# An antibody Fv against an XRE-family transcriptional regulator

The binder covers a surface of two helical patches and their neighbouring loops, where charged side chains lie beside hydrophobic ones and exposed backbone. The target is a transcriptional regulator with an XRE-family HTH domain, from Pseudochelatococcus contaminans. All structures and binding effects here are predicted by computation, and none is measured in a laboratory.

Target sequence: MITPTQSKMARAALDWSIRDLARQAAVGVSTVTRFENGQGEPIPATVQAIKLALEAEGIRFTEHGVEMPALGGNDE

Starting Fv: VH: EVQLVESGGGLVQPKGSLKLSCATSGFTFSDYPMHWVRQAPGKDLEWVARIGTEYVDYATYYAASVKDRITISRDDSQSMLYLEMNSLRSEDTAMYYCVRSNLQRGGQVMAFWGQGTTLTVSS VL: EIQMTQTTSSLSASLGDRVTISCRASQDISNFLNWYQQQPDGAVKLLIYYTSKLYSGVPSRFSGSGSGTDYSLTITNLEQEDIATYFCQQRYIPLRTFGGGTKLEIK

The predicted pose of the binder on its target:
Amino acid sequence: MITPTQSKMARAALDWSIRDLARQAAVGVSTVTRFENGQGEPIPATVQAIKLALEAEGIRFTEHGVEMPALGGNDE
Amino acid sequence: EVQLVESGGGLVQPKGSLKLSCATSGFTFSDYPMHWVRQAPGKDLEWVARIGTEYVDYATYYAASVKDRITISRDDSQSMLYLEMNSLRSEDTAMYYCVRSNLQRGGQVMAFWGQGTTLTVSS
Amino acid sequence: EIQMTQTTSSLSASLGDRVTISCRASQDISNFLNWYQQQPDGAVKLLIYYTSKLYSGVPSRFSGSGSGTDYSLTITNLEQEDIATYFCQQRYIPLRTFGGGTKLEIK
């Protein structure tokens, strides 16, 4: 399972709000907020949905962080 | 220079099959999600399919209009994208574009488009 | 499915003009909206992504705005090369959909 810190790092890399992530992962805004703040016990399926939404955008999770490939529209 | 070159279009009879190809160069193909987009003559652009990278286990998504008749695939070792189409219908007549995503702030975007290849399904 | 509507199918303007092209989504798409330019020869370019972010190499006379269900593309100081058809496209869900396009012609 990805960590709250990894989720925050990935969102920052995408310039996504918590609301953006919640919509892309099809979960509640409060659910993402609680997860990223370390509040309560996250449901594994919910954390997986968040992870898959971020990975679909090209985020790669490492042991302790994230990679965002520098693959933007640089063709010159 | 990023290049996307579609091929394999042509004239096909109804209920036939065809496999379109997209040869890519100028970038590390395996790092990028890829799409097919089509445009029937005089009509709107229609997104057809997307395929992810190895990191996401080559996850695929299809438009409802083509689901179960069309398969998107890729060969990372050859830098090739494919679209296999079966049970072809007249409404599949279109220009087919190969499209590369970029990974951007705001999410991935369909940034680079090939010149297209034309598929005509005769009646 | 999310339907994208561009009610204006064609538009005529003069060189140097300011034009605005509208796009409406059938539901809130939370700014996950892109704009594309299709040249008369069929070549397609990305102009704007995530409502208002200008793609690399696109002239600053192009801009995007909107929220919720209502979005627009603005072109200022219209130039000859801007003769094209402009499509909006949502990516709020995996099933991407395009608007019907707005063809821009120069008087």

Binder residues are marked HC (heavy chain) or LC (light chain), and unmarked residues belong to the target. Numbering is sequential along each chain and follows no antibody scheme.

At the start, the LC faces the helix bearing D20, R23 and Q24. The HC's first two binding loops meet E55 and R60, while its third, CDR-H3, reaches L14 to W16, E57 and the C-terminal loop around L71. Each candidate is made from the running best, initially this Fv, and compared with it.

## The HC loops at D15, E55 and R60

The first candidate changes D to E at HC position 31 and R to F at HC position 105. Predicted binding is far weaker. HC D31 forms a salt bridge with R60, and HC R105 forms one with D15 while resting against it. The new pair yields no reliable pose. A bulky ring may suit the acidic D15 poorly, but the longer glutamate could also be responsible.

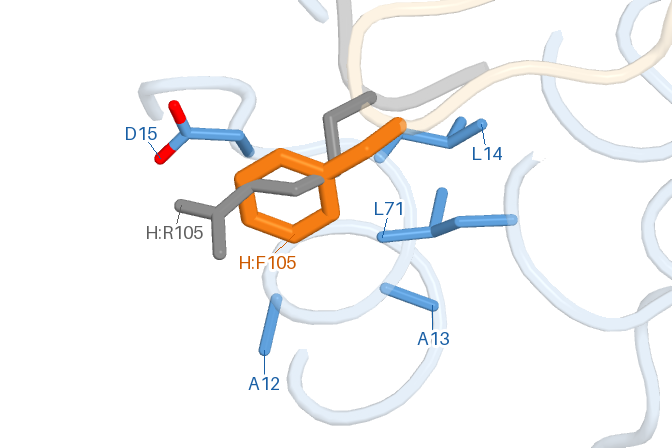
R to F at HC position 105 is shown near target L14, D15 and L71, with the old side chain gray, the new one orange and target residues blue. Only one of the repeated predictions is pictured each time, with dashes for its possible hydrogen bonds; some don't hold up in repeat predictions, and the text doesn't count them.

With R to K at HC position 105 and S to T at LC position 56, the design ranks about the same and is not kept. Lysine still lies against D15 but lacks the salt bridge, which suggests that bridge is dispensable. LC position 56 goes from grazing G73 to making no lasting contact.

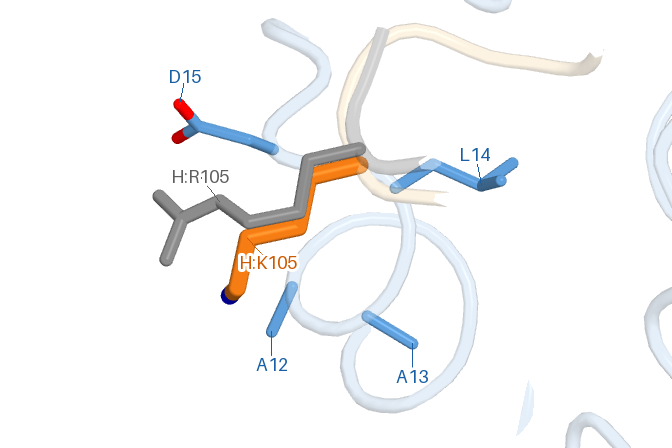
R to K at HC position 105 is drawn with target A12, A13, L14 and D15.

Changing G to N at HC position 52 and L to I at HC position 103 leaves predicted binding essentially unchanged. The asparagine adds a hydrogen bond to the A56 backbone. Isoleucine keeps G58 and reaches M68, but gives up leucine's packing on P69 and L71 and its backbone bond with G72. Gain and loss may cancel, and the starting Fv remains the running best.

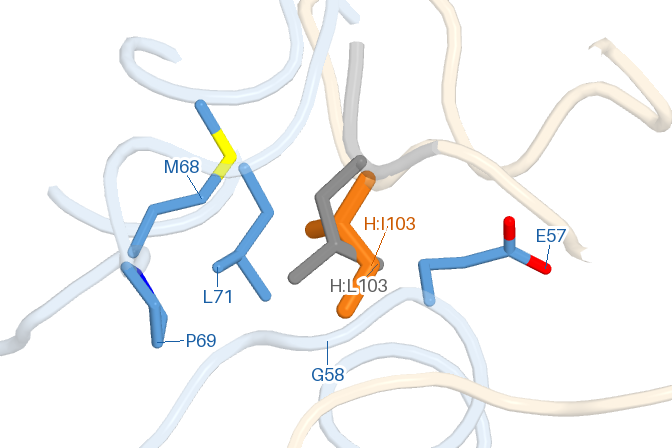
L to I at HC position 103 appears among target G58, M68, P69 and L71.

Next come Y to D at HC position 55 and Q to N at HC position 104. By the model, this candidate is much less likely to bind, and its pose is uncertain. The tyrosine lies against E55 and R60 and hydrogen-bonds to E55 and the F61 backbone, whereas HC Q104 only brushes L14 and G72. Replacing that ring with a short acid beside E55 is the likelier cause.

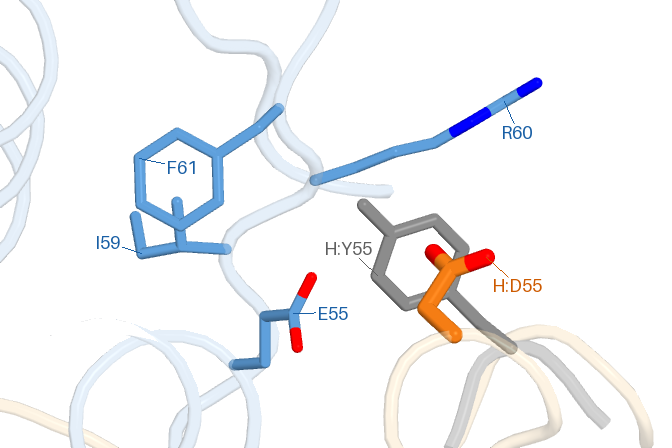
Y to D at HC position 55 is shown beside target E55, I59, R60 and F61.

## CDR-H3 and the patch from W16 to Q24

G to E at HC position 107, paired with F to W at LC position 32, ranks worse. Tryptophan covers W16, D20 and Q24 as phenylalanine does, but the pose shifts. The LC gains contacts at R23 and Q24, while HC G106 loses its backbone bonds to L14 and W16 and HC R105 loses its salt bridge. An acid beside E57 may displace the loop, though the larger ring could contribute.

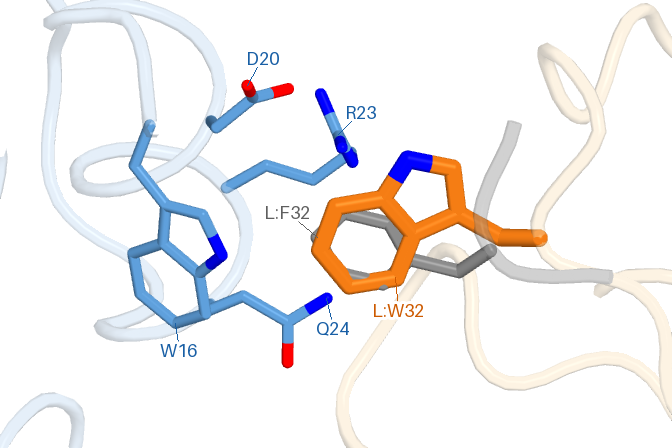
F to W at LC position 32 is drawn against target W16, D20, R23 and Q24.

Predicted binding is stronger with P to I at HC position 33 and N to V at HC position 102, and both changes enter the running best. Isoleucine just reaches A56, where proline has no stable contact. Valine settles against G73, which asparagine only skims. Nearby, HC L103 trades G58 for L14, and a hydrogen bond from HC Q108 moves from the A56 backbone to that of E57. These hydrophobic side chains may seat the loops better, although their separate effects are unknown.

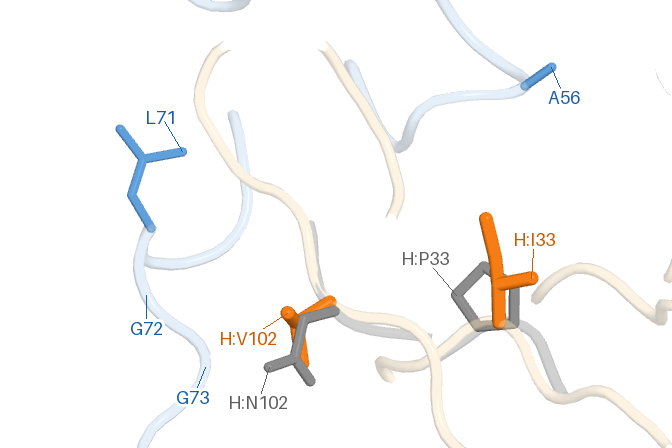
N to V at HC position 102 and P to I at HC position 33 are shown with target A56, L71, G72 and G73.

A candidate with R to K at HC position 100 and S to T at LC position 30 ranks level with the running best and is set aside. Lysine keeps the hydrogen bond to the G73 backbone but loses arginine's salt bridge with D75. Threonine stays against R23 without serine's hydrogen bond. Neither lost interaction appears essential.

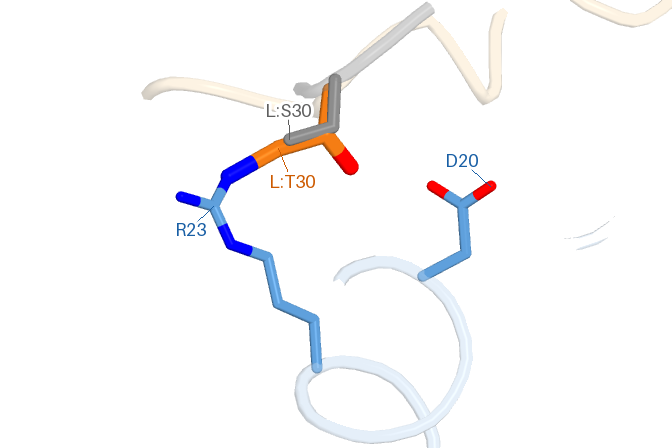
S to T at LC position 30 appears beside target D20 and R23.

After I to A at HC position 33 and Y to S at LC position 50, predicted binding is weaker. Alanine no longer reaches A56, and serine loses the tyrosine's hydrogen bond to D20. LC Y92 gains a bond to R23, but HC L103 comes away from L14 and E57, and LC S30 stops packing on R23. Both replacements are probably too short for the gaps they face.

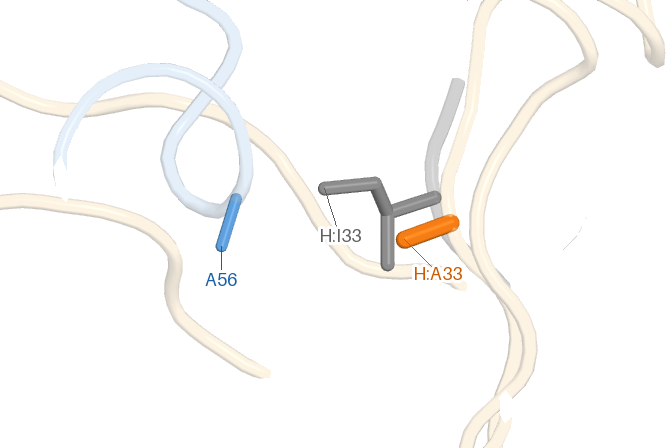
I to A at HC position 33 is shown with target A56.

The combination of R to K at HC position 50 and G to D at HC position 107 ranks far worse, with no dependable pose. HC R50 only grazes A56, and HC G107 sits lightly against L14, W16 and E57. This is another acid at HC position 107 in a poorer design, suggesting crowding or repulsion near E57. The lysine's part remains unresolved.

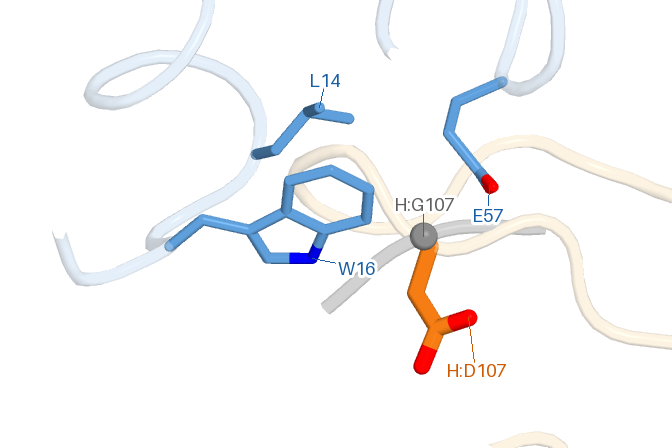
G to D at HC position 107 is laid onto the earlier design's pose, near target L14, W16 and E57.

V to I at HC position 102 and F to I at LC position 32 make the Fv less likely to bind, by the model. The HC isoleucine loses valine's contact with G73. The LC isoleucine only brushes W16, where the ring spans W16, D20 and Q24. LC S30 also leaves R23 and LC Y50 loses its bond to D20, despite new contacts at A56 and R23 elsewhere. A flat ring may support this whole patch.

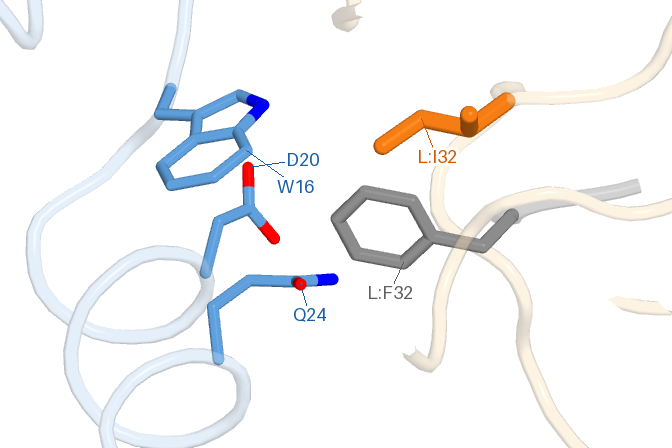
F to I at LC position 32 is drawn with target W16, D20 and Q24.

## Aromatic contacts at E55 and R23

Y to D at HC position 55 returns, now with Y to F at LC position 92. Predicted binding is much weaker, and the model cannot place the Fv with confidence. LC Y92 rests on R23 and bonds to Q24 through its backbone, and phenylalanine could in principle do both. The same result with two different partner changes points to the aspartate, which removes the ring spanning E55 and R60.

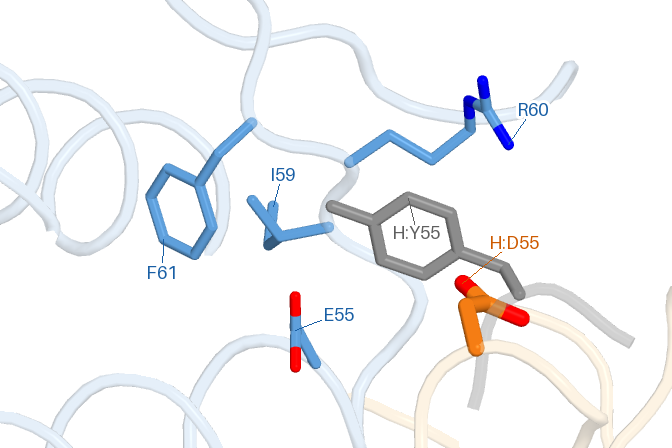
Y to D at HC position 55 appears with target E55, I59, R60 and F61.

With R to Q at HC position 105 and F to L at LC position 32, the design ranks worse. Glutamine keeps the packing on D15 and adds a hydrogen bond. Leucine, however, makes only glancing contact with D20 and R23, and LC S30 again lets go of R23. The resemblance to isoleucine at this position suggests that losing the ring is the main cost.

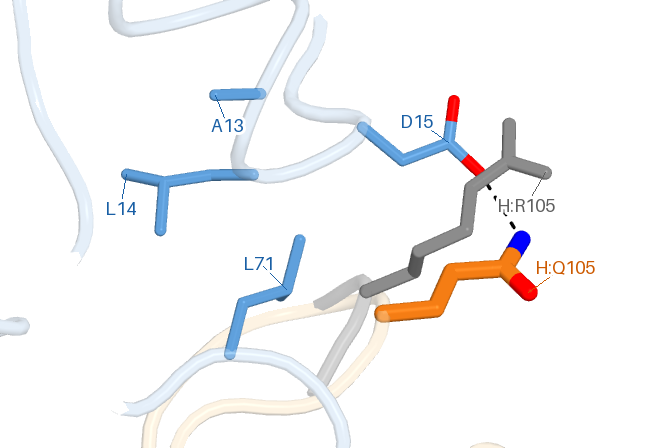
R to Q at HC position 105 is shown near target A13, L14, D15 and L71.

## Around E57 and Q24

Changing G to N at HC position 52 and Q to S at HC position 108 makes predicted binding stronger, and this becomes the running best. Asparagine hydrogen-bonds to the E55 backbone, where glycine offers no contact. Serine drops glutamine's side-chain bond to the E57 backbone but keeps the packing and its own backbone bond to E57. The added bond and smaller side chain may fit this helix end better. The asparagine brought no net gain in its earlier pairing, so it cannot take sole credit.

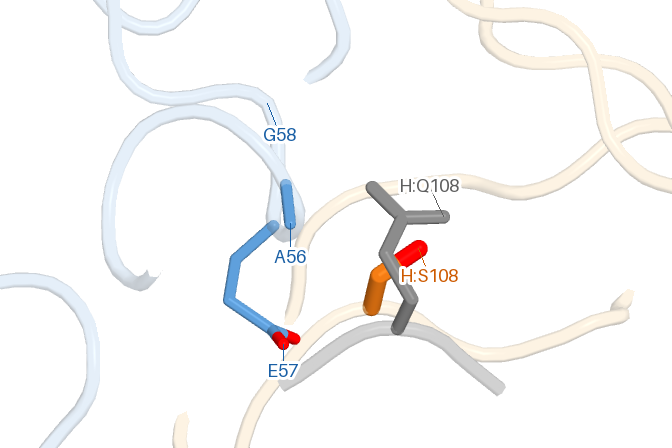
Q to S at HC position 108 is drawn beside target A56, E57 and G58.

The candidate with Y to H at LC position 55 and Y to T at LC position 92 ranks better, and both changes are carried forward. Neither residue at LC position 55 holds a target contact. Threonine stays against R23 but loses the backbone bond to Q24. LC F32 now packs on R23, LC D28 gains a backbone bond to it, and HC R50 bonds to the A56 backbone, while LC S30 loses its bond to R23. The smaller threonine may let its neighbours settle closer, though an indirect effect of the histidine is possible.

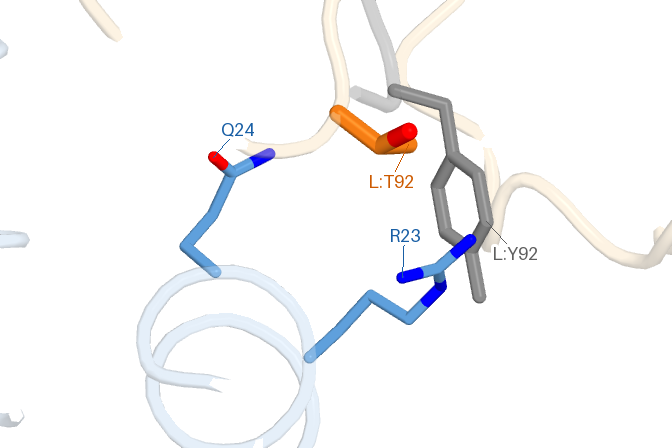
Y to T at LC position 92 is shown with target R23 and Q24.

Predicted binding is weaker for Q to T at HC position 104 with R to H at LC position 91. HC position 104 stays peripheral. Histidine keeps the backbone bond to Q24 but replaces the salt bridge with E57 by a hydrogen bond. LC I93 gains packing on A53 and E57 as LC S30 leaves R23. The buried-looking fit is not the only consideration here: the acidic E57 probably favors arginine's full positive charge.

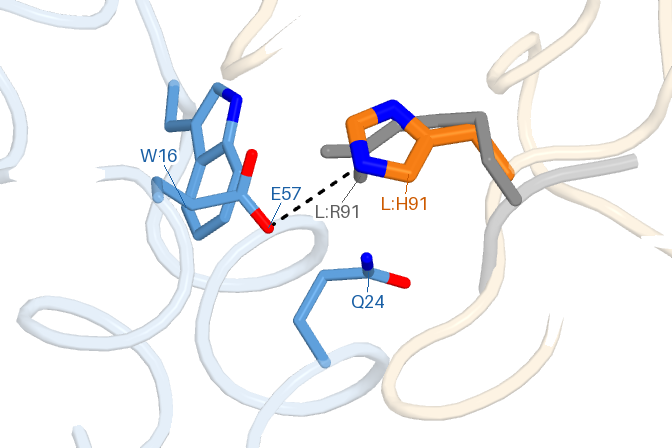
R to H at LC position 91 appears among target W16, Q24 and E57.

## R60 and the C-terminal loop

Y to H at HC position 32 and T to L at HC position 53 leave the ranking about where it is, so neither is kept. Histidine rests on A70 as tyrosine does, and leucine skims G58 and P69 instead of R60. New backbone bonds to E76 and packing on E57 may offset the loss of the HC D31 salt bridge and the HC L103 bond with G72.

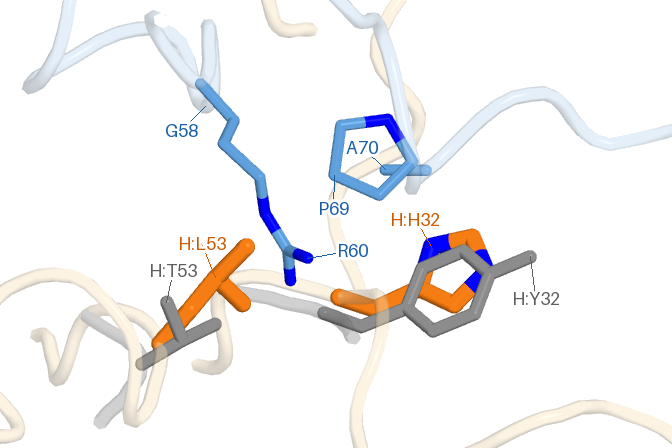
Y to H at HC position 32 and T to L at HC position 53 are drawn with target G58, R60, P69 and A70.

By the model, D to P at HC position 31 with V to A at HC position 56 is less likely to bind. Proline keeps the contact with P69 but cannot form the salt bridge with R60. Alanine still touches E55, yet HC Y55 loses its packing there and its bond to the F61 backbone. Since the previous candidate tolerates losing the bridge, the loosened tyrosine may matter more.

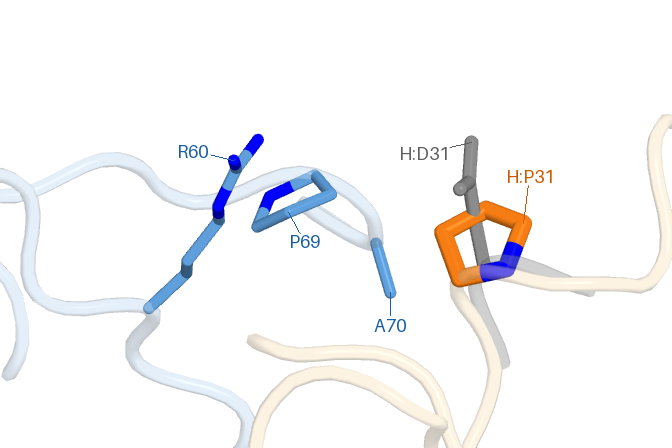
D to P at HC position 31 is shown near target R60, P69 and A70.

L to I at HC position 103, this time with S to N at LC position 52, makes no appreciable difference to predicted binding and is not adopted. Isoleucine keeps M68, L71 and the backbone bonds with A70 and G72, while trading packing on L14 and I59 for G58 and A70. LC position 52 stays clear of the target, and a backbone bond to Q24 passes from LC I93 to LC T92. Either branched side chain seems to suit this hydrophobic patch.

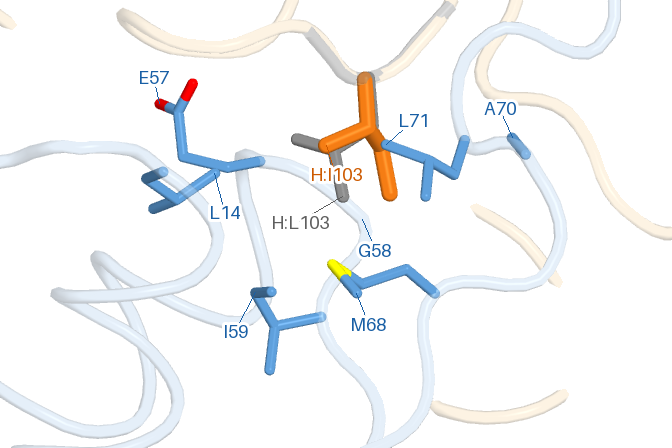
L to I at HC position 103 appears among target L14, G58, I59, M68, A70 and L71.

## The whole interface

The best design overall carries HC I33, N52, V102 and S108 with LC H55 and T92. It ranks far better than the starting Fv, and its modelled interface is confident.

Final Fv: VH: EVQLVESGGGLVQPKGSLKLSCATSGFTFSDYIMHWVRQAPGKDLEWVARINTEYVDYATYYAASVKDRITISRDDSQSMLYLEMNSLRSEDTAMYYCVRSVLQRGGSVMAFWGQGTTLTVSS VL: EIQMTQTTSSLSASLGDRVTISCRASQDISNFLNWYQQQPDGAVKLLIYYTSKLHSGVPSRFSGSGSGTDYSLTITNLEQEDIATYFCQQRTIPLRTFGGGTKLEIK

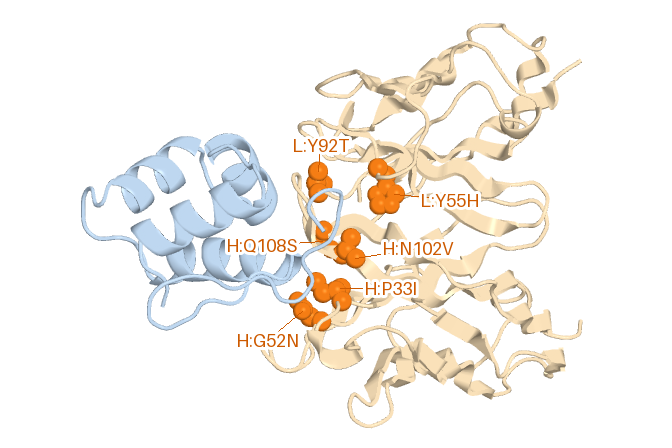
The final complex is shown with the target pale blue, the binder pale orange and side chains that differ from the start as orange spheres.

The predictions favor a ring on each side of the site: HC Y55 across E55 and R60, supported by HC V56, and LC F32 across W16, D20, R23 and Q24, with LC Y50 bonding to D20. Between them, they favor leucine or isoleucine at HC position 103 against M68 and L71, glycines at HC positions 106 and 107 beside L14 and W16, and positively charged LC R91 opposite E57. The retained pairs add hydrophobic side chains at HC positions 33 and 102 and compact polar ones at HC positions 52 and 108 and LC position 92. HC position 105 appears to accept arginine or lysine beside D15.

The predictions disfavor aspartate at HC position 55, acids at HC position 107, aliphatic replacements for LC F32, and shortening LC Y50 and HC I33 together. Because every change is tested in a pair, these preferences are inferences, firmest where different pairings agree.